Target: the fungal-type protein kinase domain-containing protein from Hypholoma sublateritium.

Target sequence: MNSTIDANDETRPQDKQPPSDITPAAGGISPWNATEPMEIQLRPSVRLVGEPQTNGTPTPLRVCGYIFRRSDILNWVESQQLIPELKDPSVDRAEMGWSYIIHSLGPRGITCWFVRTYLLDEHGKQTQWKCTAKSLILGTNETNKERLKARNMKKVELIHKILGLPMRALGPPEWLIPAEHR

Starting minibinder sequence: MNIKSKIQELIIKKFNITDEQMKNNQKAKRFTFLTFILMSLYLKGKEEGKSDEEIDKLFNSVIDEVKAKHKLFD

All structures and effects on binding described here came from computational prediction, not from laboratory tests.

## Design 1: R30K+I37L+K69L

The binder bearing R30K+I37L+K69L was predicted to underperform the starting sequence, which remained the running best. On binder helix 3, K30 still lay against target L82 but lacked arginine's hydrogen bond to the target Q81 backbone. I37 had touched target I83, V91 and M96, whereas leucine reached only M96. New packing, including L69 against target P84, apparently did not make up for these losses.

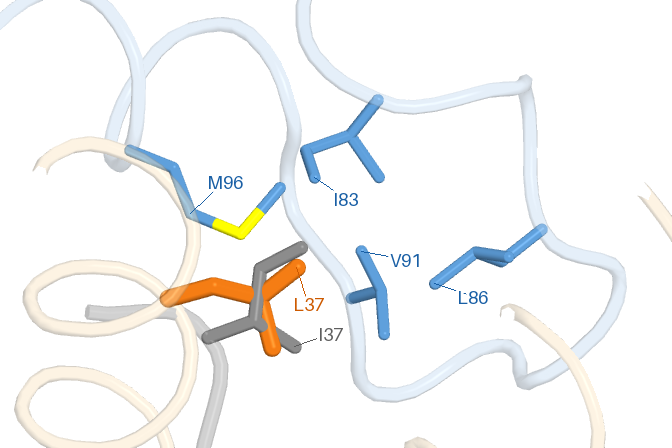
Binder I37L beside target I83, L86, V91 and M96, with the old side chain gray, the new one orange and target residues blue. Here and below, any dashes link polar atoms that lie close in one sampled model; the text goes by what most predictions agree on, which may be fewer bonds.

## Design 2: K44E+L58F

Introducing K44E+L58F lowered the predicted affinity, and the pair was dropped. Binder K44 had donated a hydrogen bond to the target S90 backbone, a role that a charged glutamate cannot fill. On binder helix 4, L58 had only grazed target D88, and F58 found no lasting contact.

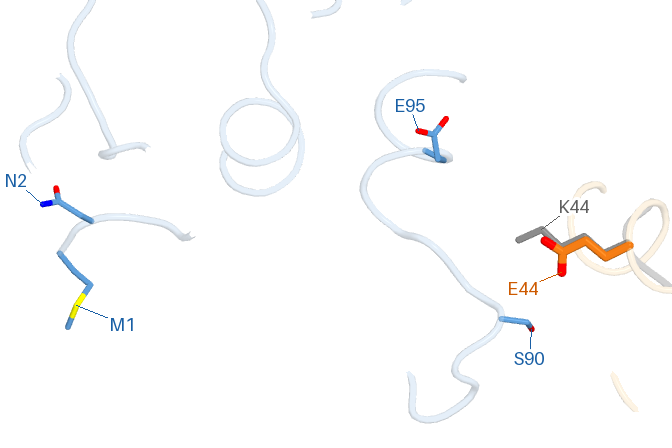
Binder K44E with target S90 and E95.

## Design 3: Q26T+K44V

The Q26T+K44V variant's modelled grip was looser than that of the running best. It could not be placed reliably on the target, so its contacts were unknown. Binder Q26 had hydrogen-bonded to the target backbone at Q80 and Q81, and binder K44 at target S90. The shorter replacements may have given up both attachments.

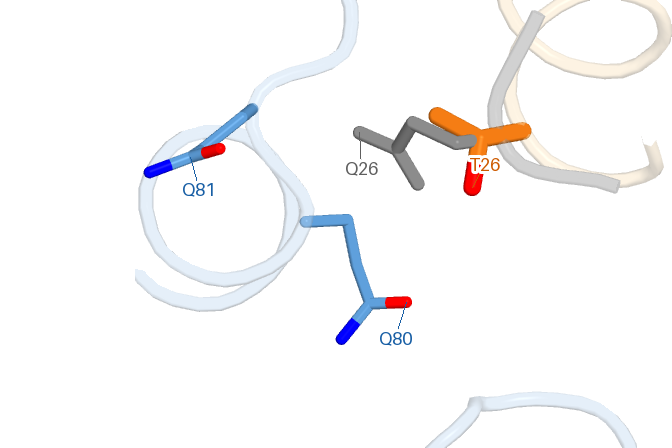
Binder Q26T with target Q80 and Q81.

## Design 4: E65M+V66Y

Variant E65M+V66Y was predicted to be affinity-lowering and was set aside. Binder E65 had rested against target L86 and K87 and hydrogen-bonded to the K87 backbone, while binder V66 also touched target L86. The new arrangement was uncertain, but methionine would be a poor partner for that bond, and tyrosine may have crowded the target loop.

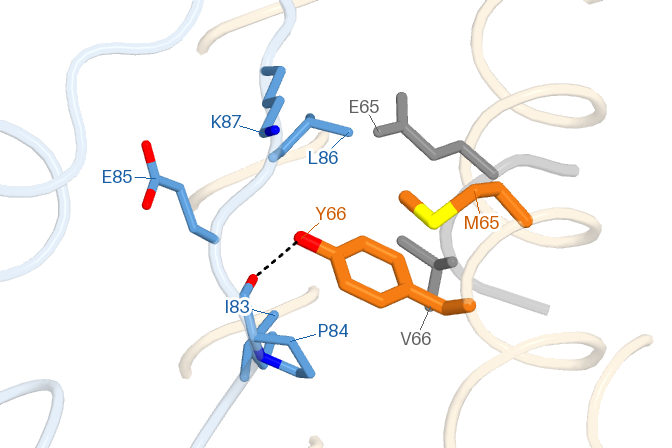
Binder E65M+V66Y with the target loop from I83 to K87.

## Design 5: K44E+E65I+H70I

What K44E+E65I+H70I did was sharply reduce predicted binding, leaving the running best unchanged. No dependable complex emerged. The substitutions replaced the side chains that had bonded to the target backbone at S90 and K87, along with the histidine against target P84, plausibly loosening the binder all along that loop.

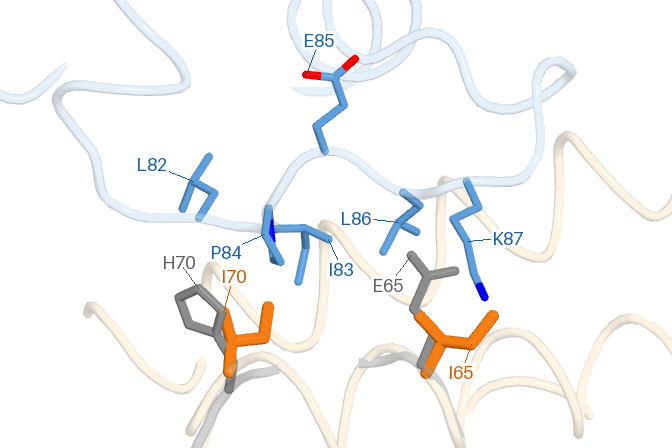
Binder E65I+H70I, overlaid on the earlier design's pose, with target P84, L86 and K87.

## Design 6: Q26Y+K29W+R30Y

With Q26Y+K29W+R30Y in place, the binder was expected to bind far worse and was not kept. Binder Q26, K29 and R30 had all made hydrogen bonds around target Q80 and Q81. Bulky rings probably could not reproduce the reach of those flexible polar side chains, though the variant's placement was too doubtful to tell.

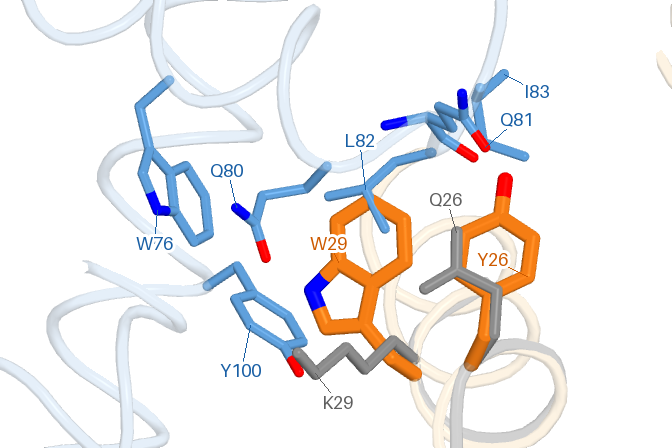
Binder Q26Y+K29W, overlaid on the earlier design's pose, with target Q80, Q81, L82 and Y100.

## Design 7: S40D+V62I

The binder bearing S40D+V62I far outperformed the running best in the prediction and replaced it. Binder V62 had only brushed target L86, while isoleucine, one carbon larger, packed against target D88. Binder D40 touched target M96 just as serine had. Elsewhere, binder L34 met target I83 and binder L72 met target P84. A closer fit along the loop may explain the gain, but neither substitution was tried alone.

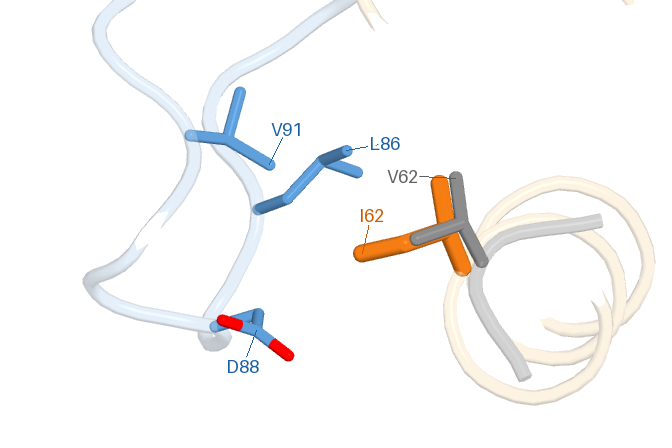
Binder V62I with target L86, D88 and V91.

## Design 8: Q26L+T32I

Introducing Q26L+T32I raised the predicted affinity, and both substitutions joined the running best. Binder position 26 traded hydrogen bonds to the target Q80 and Q81 backbone for packing against Q81, so those bonds were apparently dispensable here. Binder I32 stayed on target Y100, perhaps offering the ring a better nonpolar surface than threonine had. The gain came even though binder L34 and V66 lost touch with target I83 and L86, respectively.

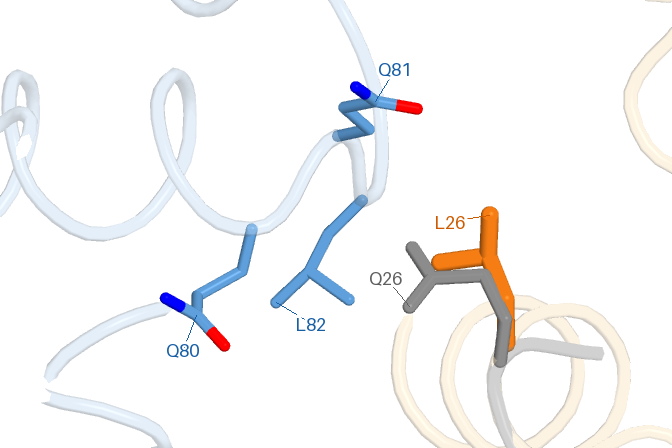
Binder Q26L with target Q80, Q81 and L82.

## Design 9: L41W+L72F

The L41W+L72F variant's computed grip was far looser than before, so design 8 stood. Binder W41 kept target V91 and exchanged S90 for D88, while binder F72 added target L82 to P84. However, binder F33, F36 and I37 lost target V77, S99 and V91, respectively. The added bulk may have nudged helix 3 out of its seat.

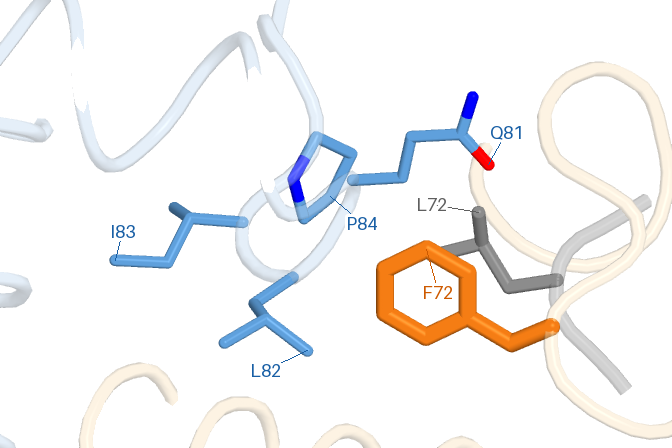
Binder L72F with target L82, I83 and P84.

## Design 10: K29L+R30Y+E65M

Variant K29L+R30Y+E65M was modelled as strongly affinity-lowering and was discarded. Binder K29 had lain against target L82 and Y100. Binder R30 had hydrogen-bonded to the backbone of target Q81 and L82, and binder E65 to that of target K87. Losing those bonds was a likely cause, but there was no trustworthy structure to check.

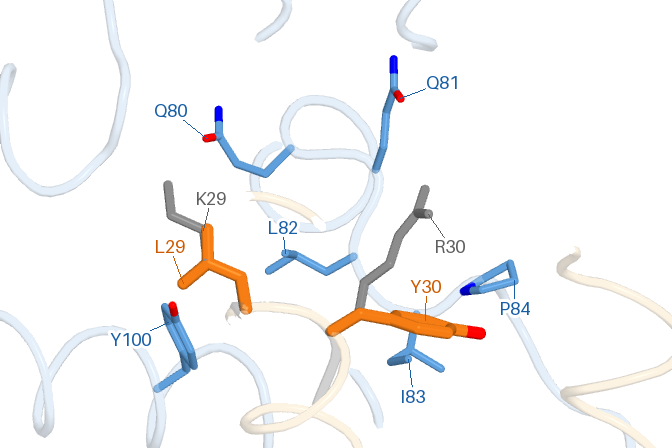
Binder K29L+R30Y, overlaid on the earlier design's pose, with target Q81, L82 and Y100.

## Design 11: D40F+H70W

The net effect of D40F+H70W was to reduce predicted binding, and neither substitution was retained. Binder F40 still touched target M96, and binder W70 spread from target P84 onto Q81 and I83. Binder V66 and K69 also gained loop contacts, while binder L72 lost target P84. These contacts, mostly gains, did not explain the result.

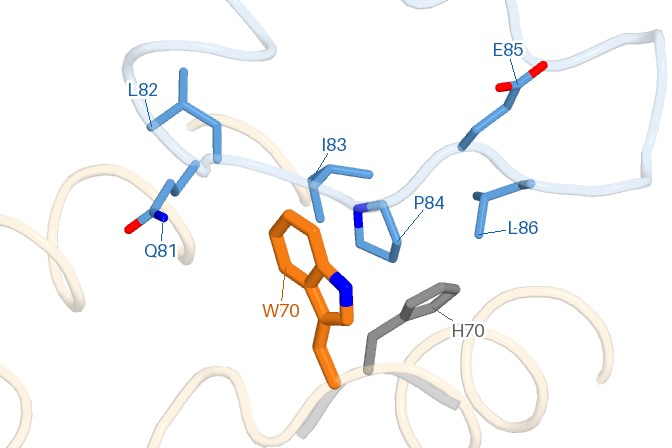
Binder H70W with target Q81, I83 and P84.

## Design 12: L34V+I37W

With L34V+I37W in place, the binder was predicted to bind much worse than the running best. Binder V34 lacked even leucine's faint contact with target I83. W37 still reached target I83, V91 and M96, but binder D40, L41 and I62 came away from target M96, S90 and D88, respectively. The large indole may have propped the surfaces apart.

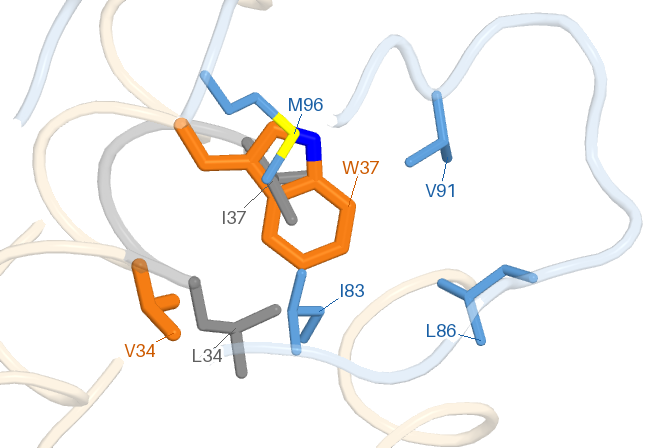
Binder L34V+I37W with target I83, L86, V91 and M96.

## Design 13: L41V+L58E+L72F

The binder bearing L41V+L58E+L72F underperformed the running best in the prediction. Binder L41 had packed against target S90 and V91, but the shorter valine only skimmed S90. Binder E58 gained a hydrogen bond to target S90 while bringing its negative charge close to target D88. Repulsion and lost packing may have outweighed that bond and the wider contact of binder F72 with target L82, I83 and P84.

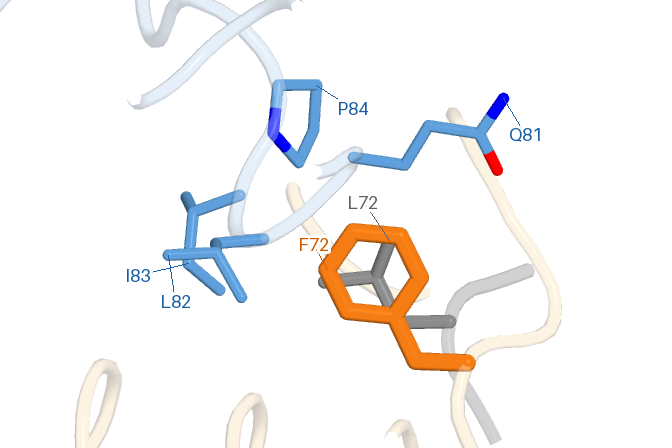
Binder L72F with the target stretch from Q81 to P84.

## Design 14: E65R+H70D

Introducing E65R+H70D greatly lowered the computed affinity, and the pair was dropped. Binder R65 formed a salt bridge with target D88 but gave up glutamate's packing against target L86 and K87 and its backbone hydrogen bond. Binder D70 and L72 no longer held target P84, and binder F33 lost target Y100. The new charge pair and a few gains elsewhere seemed a poor exchange for the earlier fit.

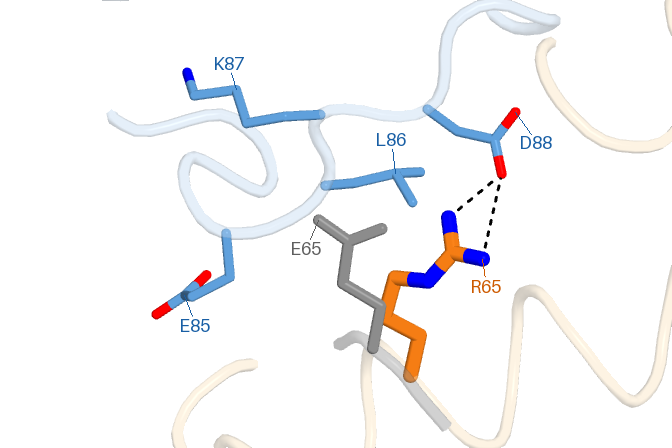
Binder E65R with target L86, K87 and D88.

## Design 15: K29R+L34I+E65F

The K29R+L34I+E65F variant's predicted grip was much looser than that of the running best. Its position on the target was unresolved. The side chain of binder F65 could not have kept the hydrogen bond to target K87, though the milder substitutions near target L82, I83 and Y100 may also have contributed.

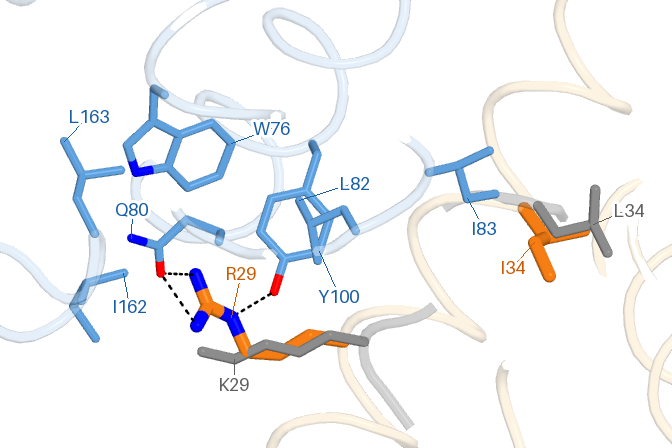
Binder K29R+L34I with target L82, I83 and Y100.

## Design 16: I17L+F36L+D74N

Variant I17L+F36L+D74N was predicted to be affinity-enhancing and became the running best. Binder L36 kept phenylalanine's contacts with target Y100 and H103 but not S99. Binder L34 regained target I83, and binder L72 shifted from target P84 to I83. The smaller residue at 36 may have let helix 3 settle better. Binder loop positions 17 and 74 had no persistent target contact before or after, but indirect effects could not be excluded.

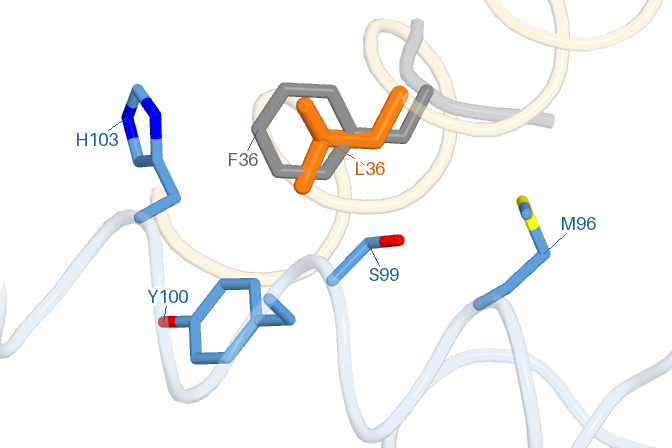
Binder F36L with target S99, Y100 and H103.

## Design 17: I32D+L36Q+E65K

What I32D+L36Q+E65K did was cut predicted binding steeply, and it was not carried forward. Binder D32 hardly reached target Y100, and binder Q36 left that ring while hydrogen-bonding to target S99. Binder K29 also lost target L82 and Y100. Like arginine earlier, binder K65 swapped the target K87 backbone bond for a salt bridge with D88. Both that swap and the loss of nonpolar cover on the tyrosine were plausible causes.

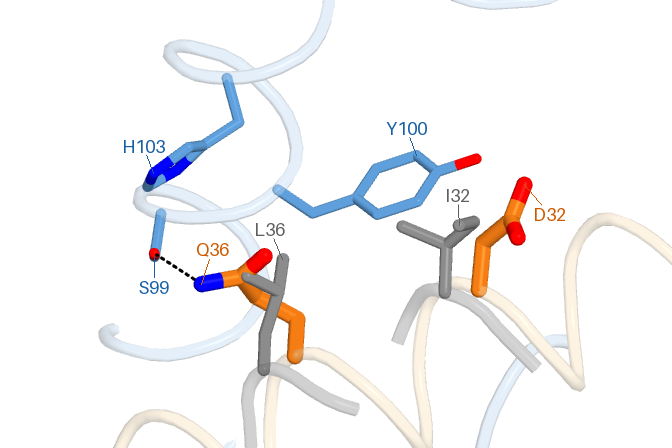
Binder I32D+L36Q with target S99, Y100 and H103.

## Final design

The overall best was design 16, carrying I17L+Q26L+T32I+F36L+S40D+V62I+D74N. It was predicted to bind far better than the starting minibinder, and its interface was modelled with confidence.

Final sequence: MNIKSKIQELIIKKFNLTDEQMKNNLKAKRFIFLTLILMDLYLKGKEEGKSDEEIDKLFNSIIDEVKAKHKLFN

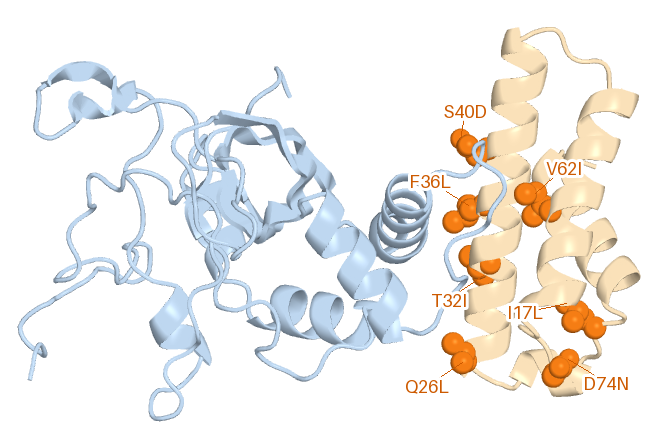
The final complex, with the target pale blue, the binder pale orange and side chains that differ from the start as orange spheres.

## What the predictions favored

The predictions favored a nonpolar face on binder helix 3. Binder F33, never varied, sat among target V77, L82, I83, M96, G97 and Y100, and binder I37 covered target I83, V91 and M96. Medium aliphatic side chains suited binder positions 32 and 36 against target Y100, and positions 26, 34, 41, 62 and 72 along the target loop. Binder D40 arrived with the largest gain, though its role was unclear.

They also favored keeping binder R30 and E65 for hydrogen bonds to the target Q81 and K87 backbone, along with binder K29 against target L82 and Y100, binder H70 against target P84, and binder K44. Every design that replaced one of these fared worse, although always alongside other substitutions.

The predictions disfavored designs that added large aromatics at the interface, put polar side chains against target Y100, placed an acid at binder position 58 near target D88, or traded the backbone bond of binder E65 for a salt bridge.